# Fitting a minibinder to the helices of FliS

The surface this binder covered on FliS, a flagellar secretion chaperone, was a broad stretch of helices and a short loop, rich in hydrophobic side chains and dotted with charges. The binder, 66 residues long, lay across it with three helices and the loop between the last two.

Target sequence: MNPYARPAAYRESSVLTASPEQLVVMLYDGALRFLRQTEAAFGEGAWKHGGDRLTRAEAIVDELLATLNMDAGELAERLQAIYVYCKRQMIEARLERDADKLRTVIRLLDDLRDAWAQLAAGSQPGGTTPGGGGSLPPMVA

Starting binder: MDDDDDDRDRRRRRRRRRRELKNLLKAVKIFRRILASGDPEDKEIVVEVIGNLSPETVKKLLLGDD

Predicted starting complex, target first:
Amino acid sequence: MNPYARPAAYRESSVLTASPEQLVVMLYDGALRFLRQTEAAFGEGAWKHGGDRLTRAEAIVDELLATLNMDAGELAERLQAIYVYCKRQMIEARLERDADKLRTVIRLLDDLRDAWAQLAAGSQPGGTTPGGGGSLPPMVA
Amino acid sequence: MDDDDDDRDRRRRRRRRRRELKNLLKAVKIFRRILASGDPEDKEIVVEVIGNLSPETVKKLLLGDD
Repeated sequence: MNPYARPAAYRESSVLTASPEQLVVMLYDGALRFLRQTEAAFGEGAWKHGGDRLTRAEAIVDELLATLNMDAGELAERLQAIYVYCKRQMIEARLERDADKLRTVIRLLDDLRDAWAQLAAGSQPGGTTPGGGGSLPPMVA
Repeated sequence: MDDDDDDRDRRRRRRRRRRELKNLLKAVKIFRRILASGDPEDKEIVVEVIGNLSPETVKKLLLGDD
């Protein structure tokens, strides 16, 4: 169906000019990339490499959690609960070397990523003065 | 001794985690439904959830350490 749904990586200039919504999508894409690398490494018994990749994913989720605007009410509380669950699953996946817990985190973040991407696409009207660009920054393949 | 207690604890944790995951997936569906409405006011509510993300911090997290 869509064999190219997985983003590769973002350029520095794309990050530094991104809107807040785009930054969230970029963080999700990064976390998903590192989590899939962790899953592959665990499947090969490369625990040290997998642990290093997982640490990168954990740092991204920590940033998402730390920057949540809890004054935004119930939606922020729901996201907080999701991120706390993901952190717990990643801690347990590391300790138990359990790729199924990683797949669960990937599922949750992938579903949320799609929602954020729709928001980011709708936030860039094509007719405004600020130069219009596309919905998301281009990915480096 | 107490292998049954360990199994009981593991089954309790698994049931709790399945229920927790179900609730979180419902929250994701609510999030997606709000965005699918196309209502700009609904989108602004979701954007308000985004706090102060620093592009410099995001760059470091995504592209690696200097």

Every structure and outcome here was predicted by computer, and none was tested in the lab. In each round, a script mutated the best design so far, the incumbent, and the variant was compared with it. Mutations always refer to binder residues.

## Helix 3 and the loop before it

Round 1 tried L62F+G64W. L62 rested on target M26 and L27, while G64 grazed target R56. When introduced into this binder, the pair was predicted to impair binding severely. No reliable pose emerged, so there were no new contacts to read. The aromatic rings may have needed too much room, but neither could be blamed individually.

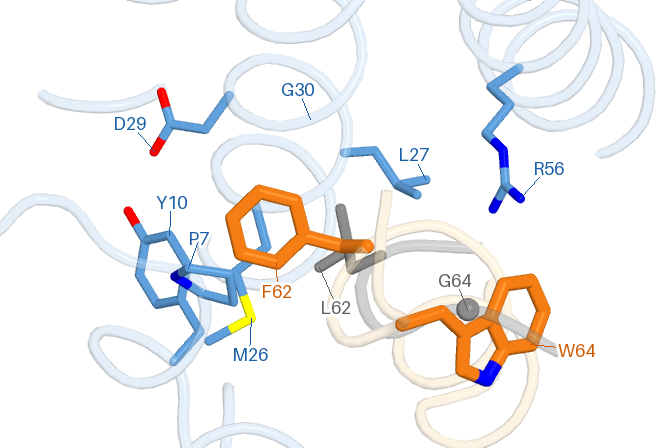
L62F+G64W near target M26, L27 and R56, with old side chains in gray, new ones in orange and target residues in blue. Each close-up shows one of several predicted models, with close polar atoms joined by dashes; the text follows the consensus of the predictions, so the two can differ.

Round 2 made K59L, replacing a lysine that lay against target E12 and formed a salt bridge with it. The computed result was essentially unaltered binding. Leucine touched target E12 and V15, so a little hydrophobic contact may have made up for the lost charge pair.

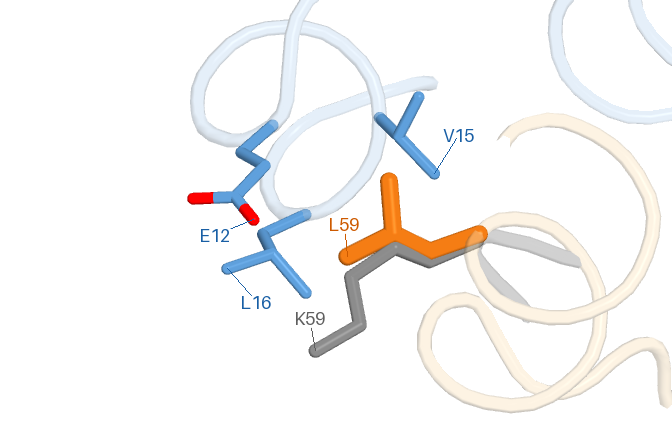
K59L with target E12, V15 and L16.

Round 3 combined I50Q+K60R. In the loop, I50 nestled against target P20, E21, V24 and W116, while K60 only brushed target R56. For this variant, the predicted strength of binding persisted. R60 stayed peripheral. Q50 kept target V24 and W116, reached L64 and L68, and hydrogen-bonded to T67, Y83 and the backbone of L64. Those bonds plausibly paid for placing a polar group among hydrophobic neighbors.

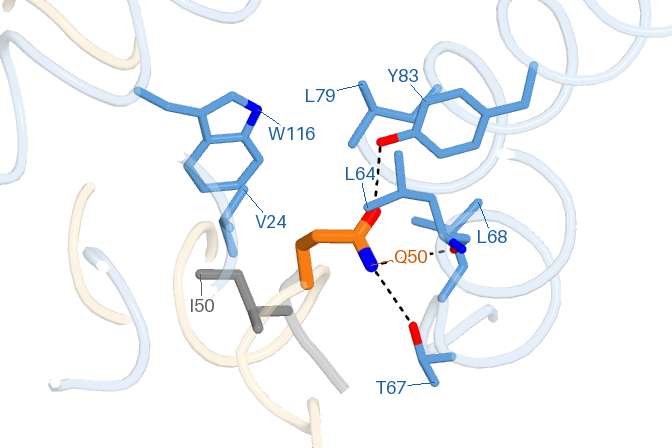
I50Q among target V24, L64, T67, Y83 and W116.

Round 4 brought N52S to a loop residue that hardly met target T67. Once modeled, it appeared to leave binding unaffected. Serine was just as distant, suggesting that this side chain contributed little. The starting design remained the incumbent.

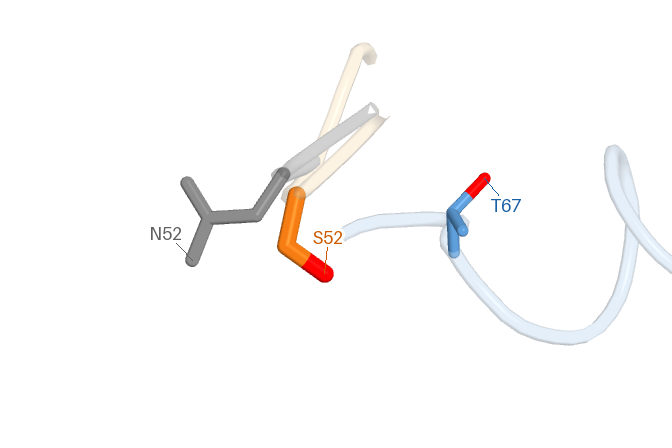
N52S beside target T67.

## Around target L75 and the neighboring pocket

Round 5 paired I34M+V49T. I34, on helix 1, touched target L75. V49, on helix 2, sat against target A72, L75, A76 and L79 and made a backbone hydrogen bond with N69. The predicted verdict was strongly beneficial, and the variant became the incumbent.

Both new residues kept the same partners, but nearby, binder F31 and V46 gained target L75, and binder E48 gained target A72. Flexible methionine and valine-shaped threonine may have let the helices settle more snugly, though the credit could not be divided between them.

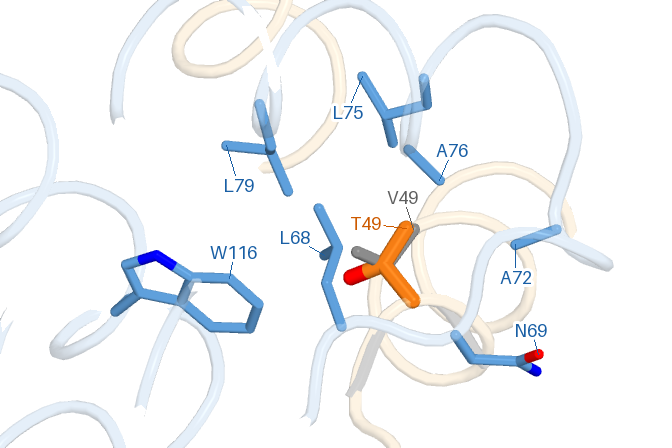
V49T with target N69, A72, L75, A76 and L79.

Round 6 tested I50E+L63R. I50 occupied its pocket by target V24 and W116, and L63 leaned on target E12. Together, the mutations were predicted to weaken binding greatly. E50 hydrogen-bonded to target T67 but lacked glutamine's other bonds, and binder G51 lost its backbone bond to T67. R63 left target E12 and made a backbone hydrogen bond with R56. Burying a carboxylate could have been costly, but so could the arginine.

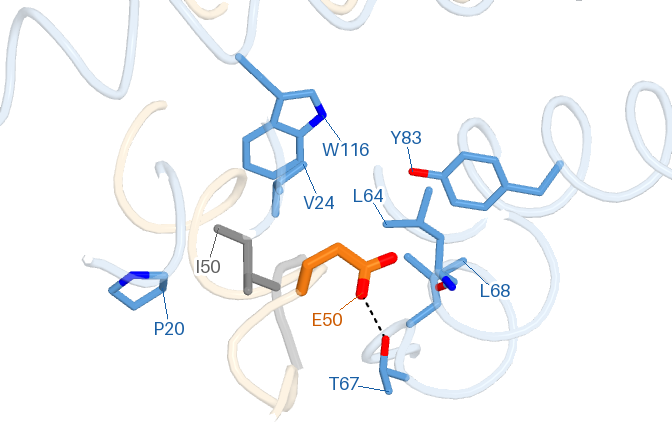
I50E among target V24, L64, T67, L68 and W116.

Round 7 made T49Q, lengthening the residue that sat against target A72, L75, A76 and L79. The calculation gave weaker binding. Glutamine added a hydrogen bond to the backbone of target A76, but both it and binder E48 lost A72. A compact, branched side chain probably fitted this spot better, even without the extra bond.

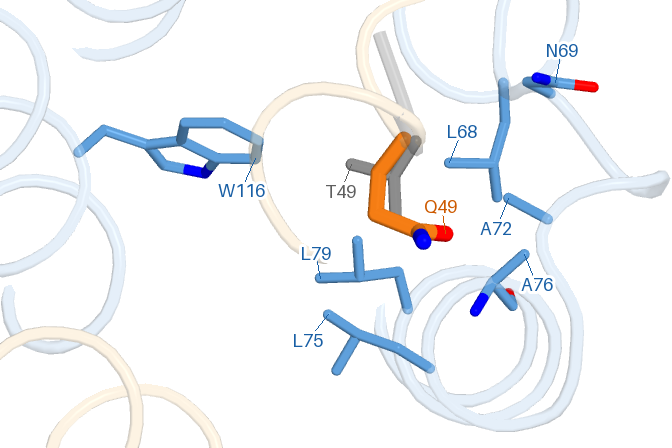
T49Q with target A72, L75, A76 and L79.

## Along the flanks of the helices

Round 8 introduced E20D+K59Y. E20 lay on target Y85 and formed a salt bridge with R88, while K59 touched target L16 and paired with E12. For this variant, the predicted strength of binding shrank. D20 scarcely reached target R88, and Y59 touched target E12 and V15 without a salt bridge. Since K59L had been tolerated, the shortened acid was a reasonable suspect, although tyrosine's bulk could also have mattered.

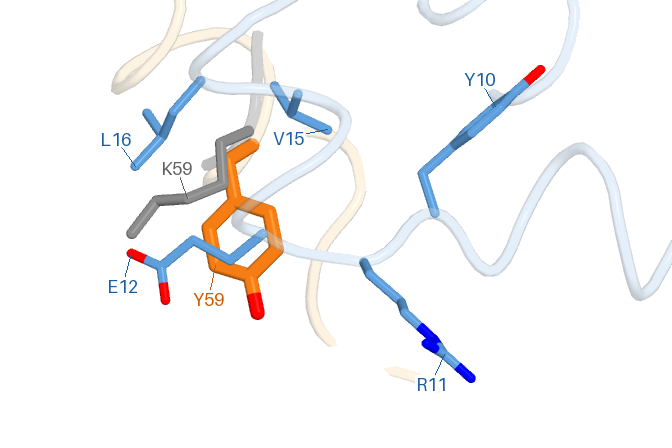
K59Y near target E12, V15 and L16.

Round 9 joined L35E+V58T. L35 contacted target A115 and L119, and V58 contacted target V15, L23 and L27. In the model, the pair appeared to leave binding much as it was. Both replacements kept those partners. Threonine preserved valine's shape, and glutamate may have offered its carbon chain while keeping its charge in water.

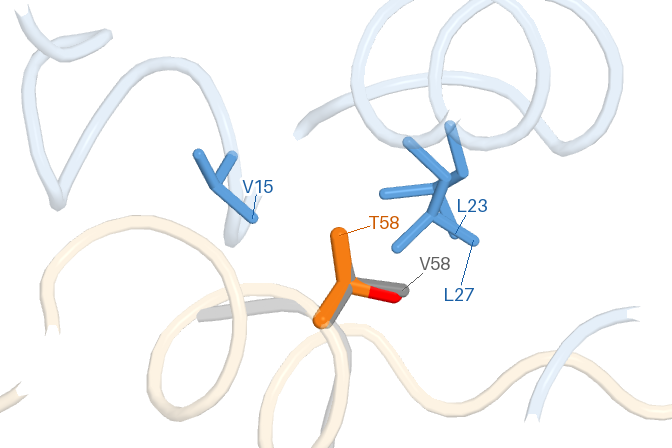
V58T against target V15, L23 and L27.

Round 10 tried V46Q+L63R. V46 touched target L75 and W116, and L63 touched target E12. The computed verdict was heavily detrimental. Q46 lost target W116, while R63 again traded target E12 for a backbone bond with R56. A polar amide may have suited the hydrophobic patch poorly. However, L63R had now appeared in two large predicted losses and could have driven both.

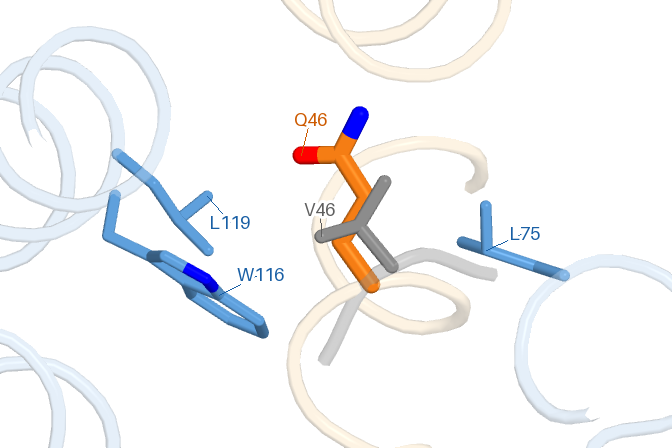
V46Q with target L75, W116 and L119.

Round 11 made E48W, at a residue that touched target A72 and hydrogen-bonded through the backbone to N69. In this binder, the mutation had no appreciable predicted effect on binding. Tryptophan kept both interactions and added target D71. The backbone bond presumably cared little which side chain came with it.

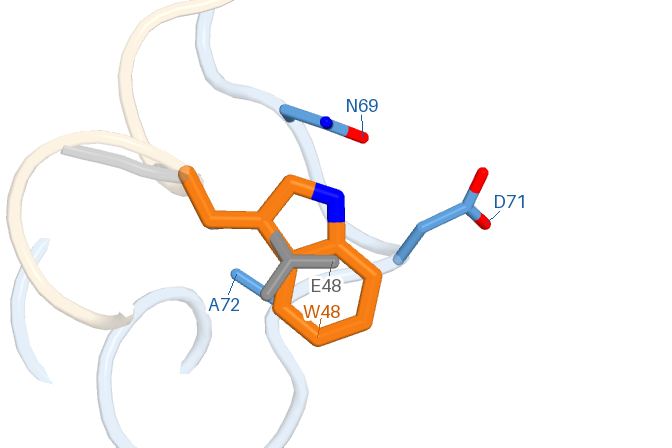
E48W beside target N69, D71 and A72.

## Helix 1 and the loop pocket

Round 12 placed L35W where leucine met target A115 and L119. The computed outcome was much weaker binding. Tryptophan lost target A115 and lay against Q118 and L119, suggesting that the ring was too large to sit where leucine had.

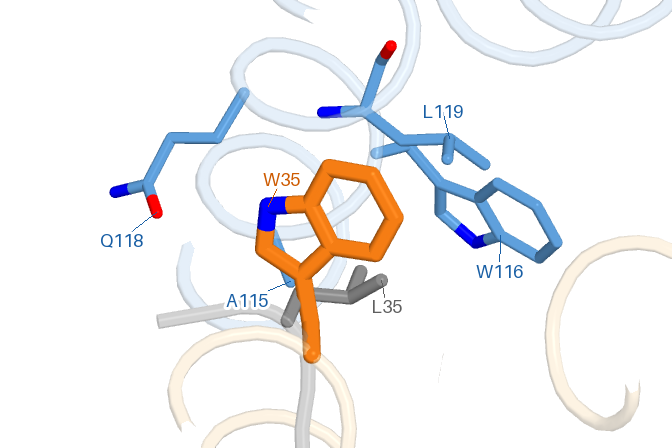
L35W near target A115, Q118 and L119.

Round 13 applied I50N to the residue lodged against target P20, E21, V24 and W116. The variant's predicted strength of binding fell sharply. Asparagine retained only target V24, and binder M34 and V46 both lost target L75. One carbon shorter than glutamine, it seemed to give up isoleucine's packing without reaching the compensating hydrogen bonds.

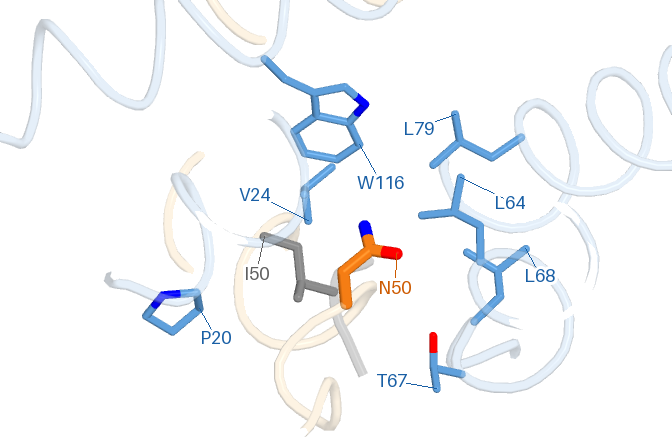
I50N among target P20, V24, T67 and W116.

Round 14 made L21W, where leucine rested on target Y85, T104 and L108. As modeled, it appeared to leave binding about the same. Tryptophan kept those partners and added target R107, while binder L25 lost target L108. There was apparently room for a ring, but no net benefit.

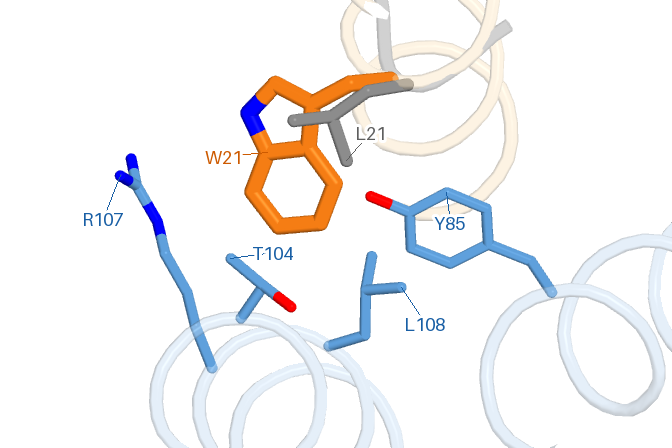
L21W with target Y85, T104, R107 and L108.

Round 15 tested L35A, trimming the side chain that touched target A115 and L119. The prediction came back beneficial, and this variant became the incumbent. Alanine kept only target A115, but binder V46 picked up target L119, I30 reached target R78, and L63 reached target R11. With tryptophan unfavorable and the roughly leucine-sized glutamate tolerated in a pair, less bulk here plausibly let the binder seat better.

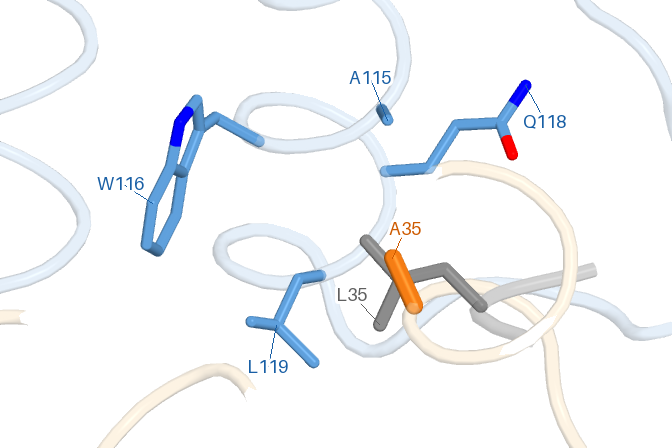
L35A near target A115 and L119.

Round 16 tried I50Q alone, with I50 still against target P20, E21, V24 and W116. Introduced into the new incumbent, it was predicted to have little effect on binding. Glutamine again bonded to target T67, Y83 and the L64 backbone while touching V24, L68 and W116. It looked like an even exchange of packing for hydrogen bonds.

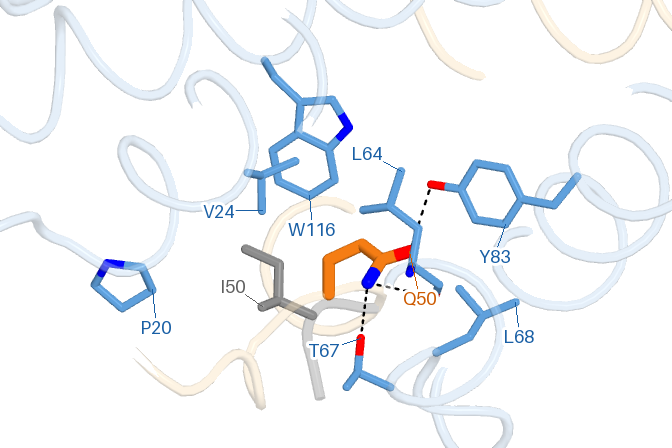
I50Q with target V24, L64, T67, L68, Y83 and W116.

Round 17 combined I50Q+L62A, changing the same pocket residue along with a leucine that now touched target M26. The computation showed essentially unchanged binding. Q50 repeated its hydrogen bonds, while A62 touched target L27 and made a backbone bond with R33. Because I50Q alone had been neutral, the larger side chain at 62 seemed dispensable.

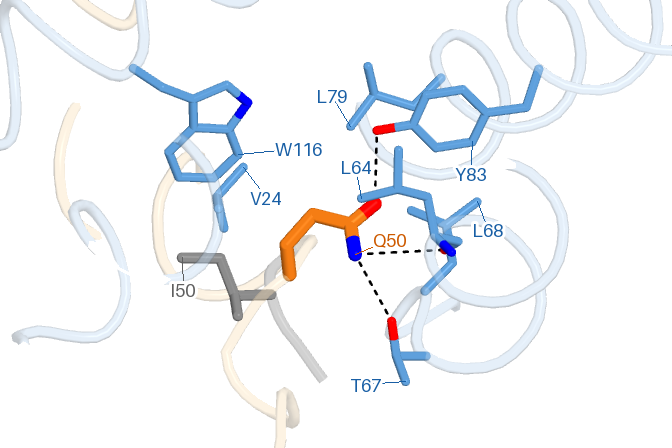
I50Q beside target L64, T67, Y83 and W116.

## Across the interface to helix 3

Round 18 paired R32F+T49V. R32 touched target A115, formed a salt bridge with D114 and hydrogen-bonded to the D111 backbone. T49 sat against target A72, L75, A76 and L79. For this variant, the predicted strength of binding declined.

F32 lay on target A115 and W116 without arginine's polar bonds, and V49 lost target L79. Farther along helix 1, binder E20 lost target Y85 and R88, hinting that the helix had shifted. With two mutations at once, this did not establish threonine's role in round 5.

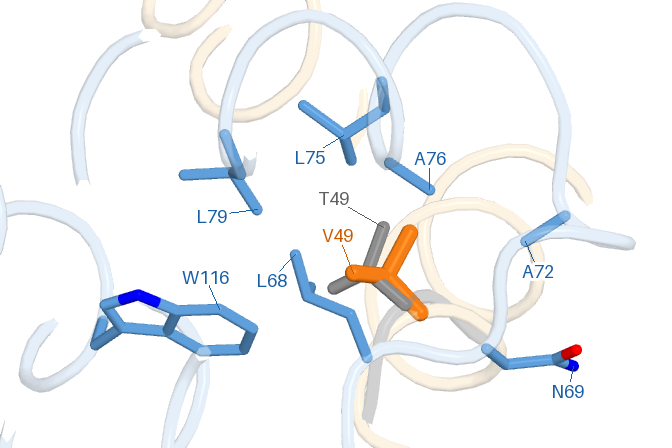
T49V with target A72, L75, A76 and L79.

Round 19 made P55K, replacing a helix 3 proline that rested on target V15, L16 and L23. The modeled verdict was inconsequential. Lysine kept target L16 and L23 and hydrogen-bonded to the backbones of L16 and A18, perhaps offsetting the lost contact with V15.

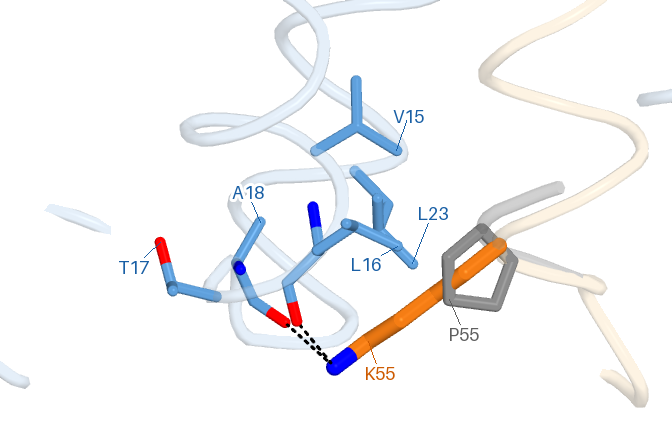
P55K near target V15, L16, A18 and L23.

## What FliS wants from a binder

The best design overall came from round 15 and carried I34M+L35A+V49T. It had a confidently modeled interface and was predicted to bind far better than the start.

Final binder: MDDDDDDRDRRRRRRRRRRELKNLLKAVKIFRRMAASGDPEDKEIVVETIGNLSPETVKKLLLGDD

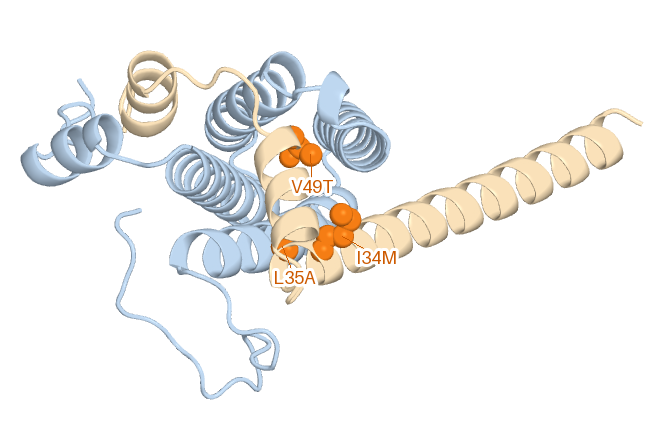
The final complex, with FliS in pale blue, the binder in pale orange and the side chains that differ from the start as orange spheres.

The predictions favored close hydrophobic packing around target L75, L79 and W116, supplied by binder F31, M34, V46 and T49. They favored a compact residue at binder position 49, with threonine and M34 best kept together, and a small one at 35, facing target A115. Position 50 needed either isoleucine's packing or glutamine's reach to hydrogen-bond partners.

Binder L24 lay on target I82 and Y85, while L53, V58 and L61 covered the patch around target L27. Of these, only position 58 was varied, and it accepted threonine. The salt bridges from binder E20 to target R88 and from binder R32 to target D114 looked worth keeping, though neither was tested alone. Binder positions 21, 48, 52, 55, 59 and 60 each tolerated a substitution without gain, as did 62 when shrunk.

The predictions argued most clearly against L35W, I50N and, less severely, T49Q. I50E, V46Q, L63R and aromatics at 62 and 64 also deserved caution, although they were seen only in pairs. Overall, the models favored side chains that fitted the available space over those that simply added bulk or another hydrogen bond.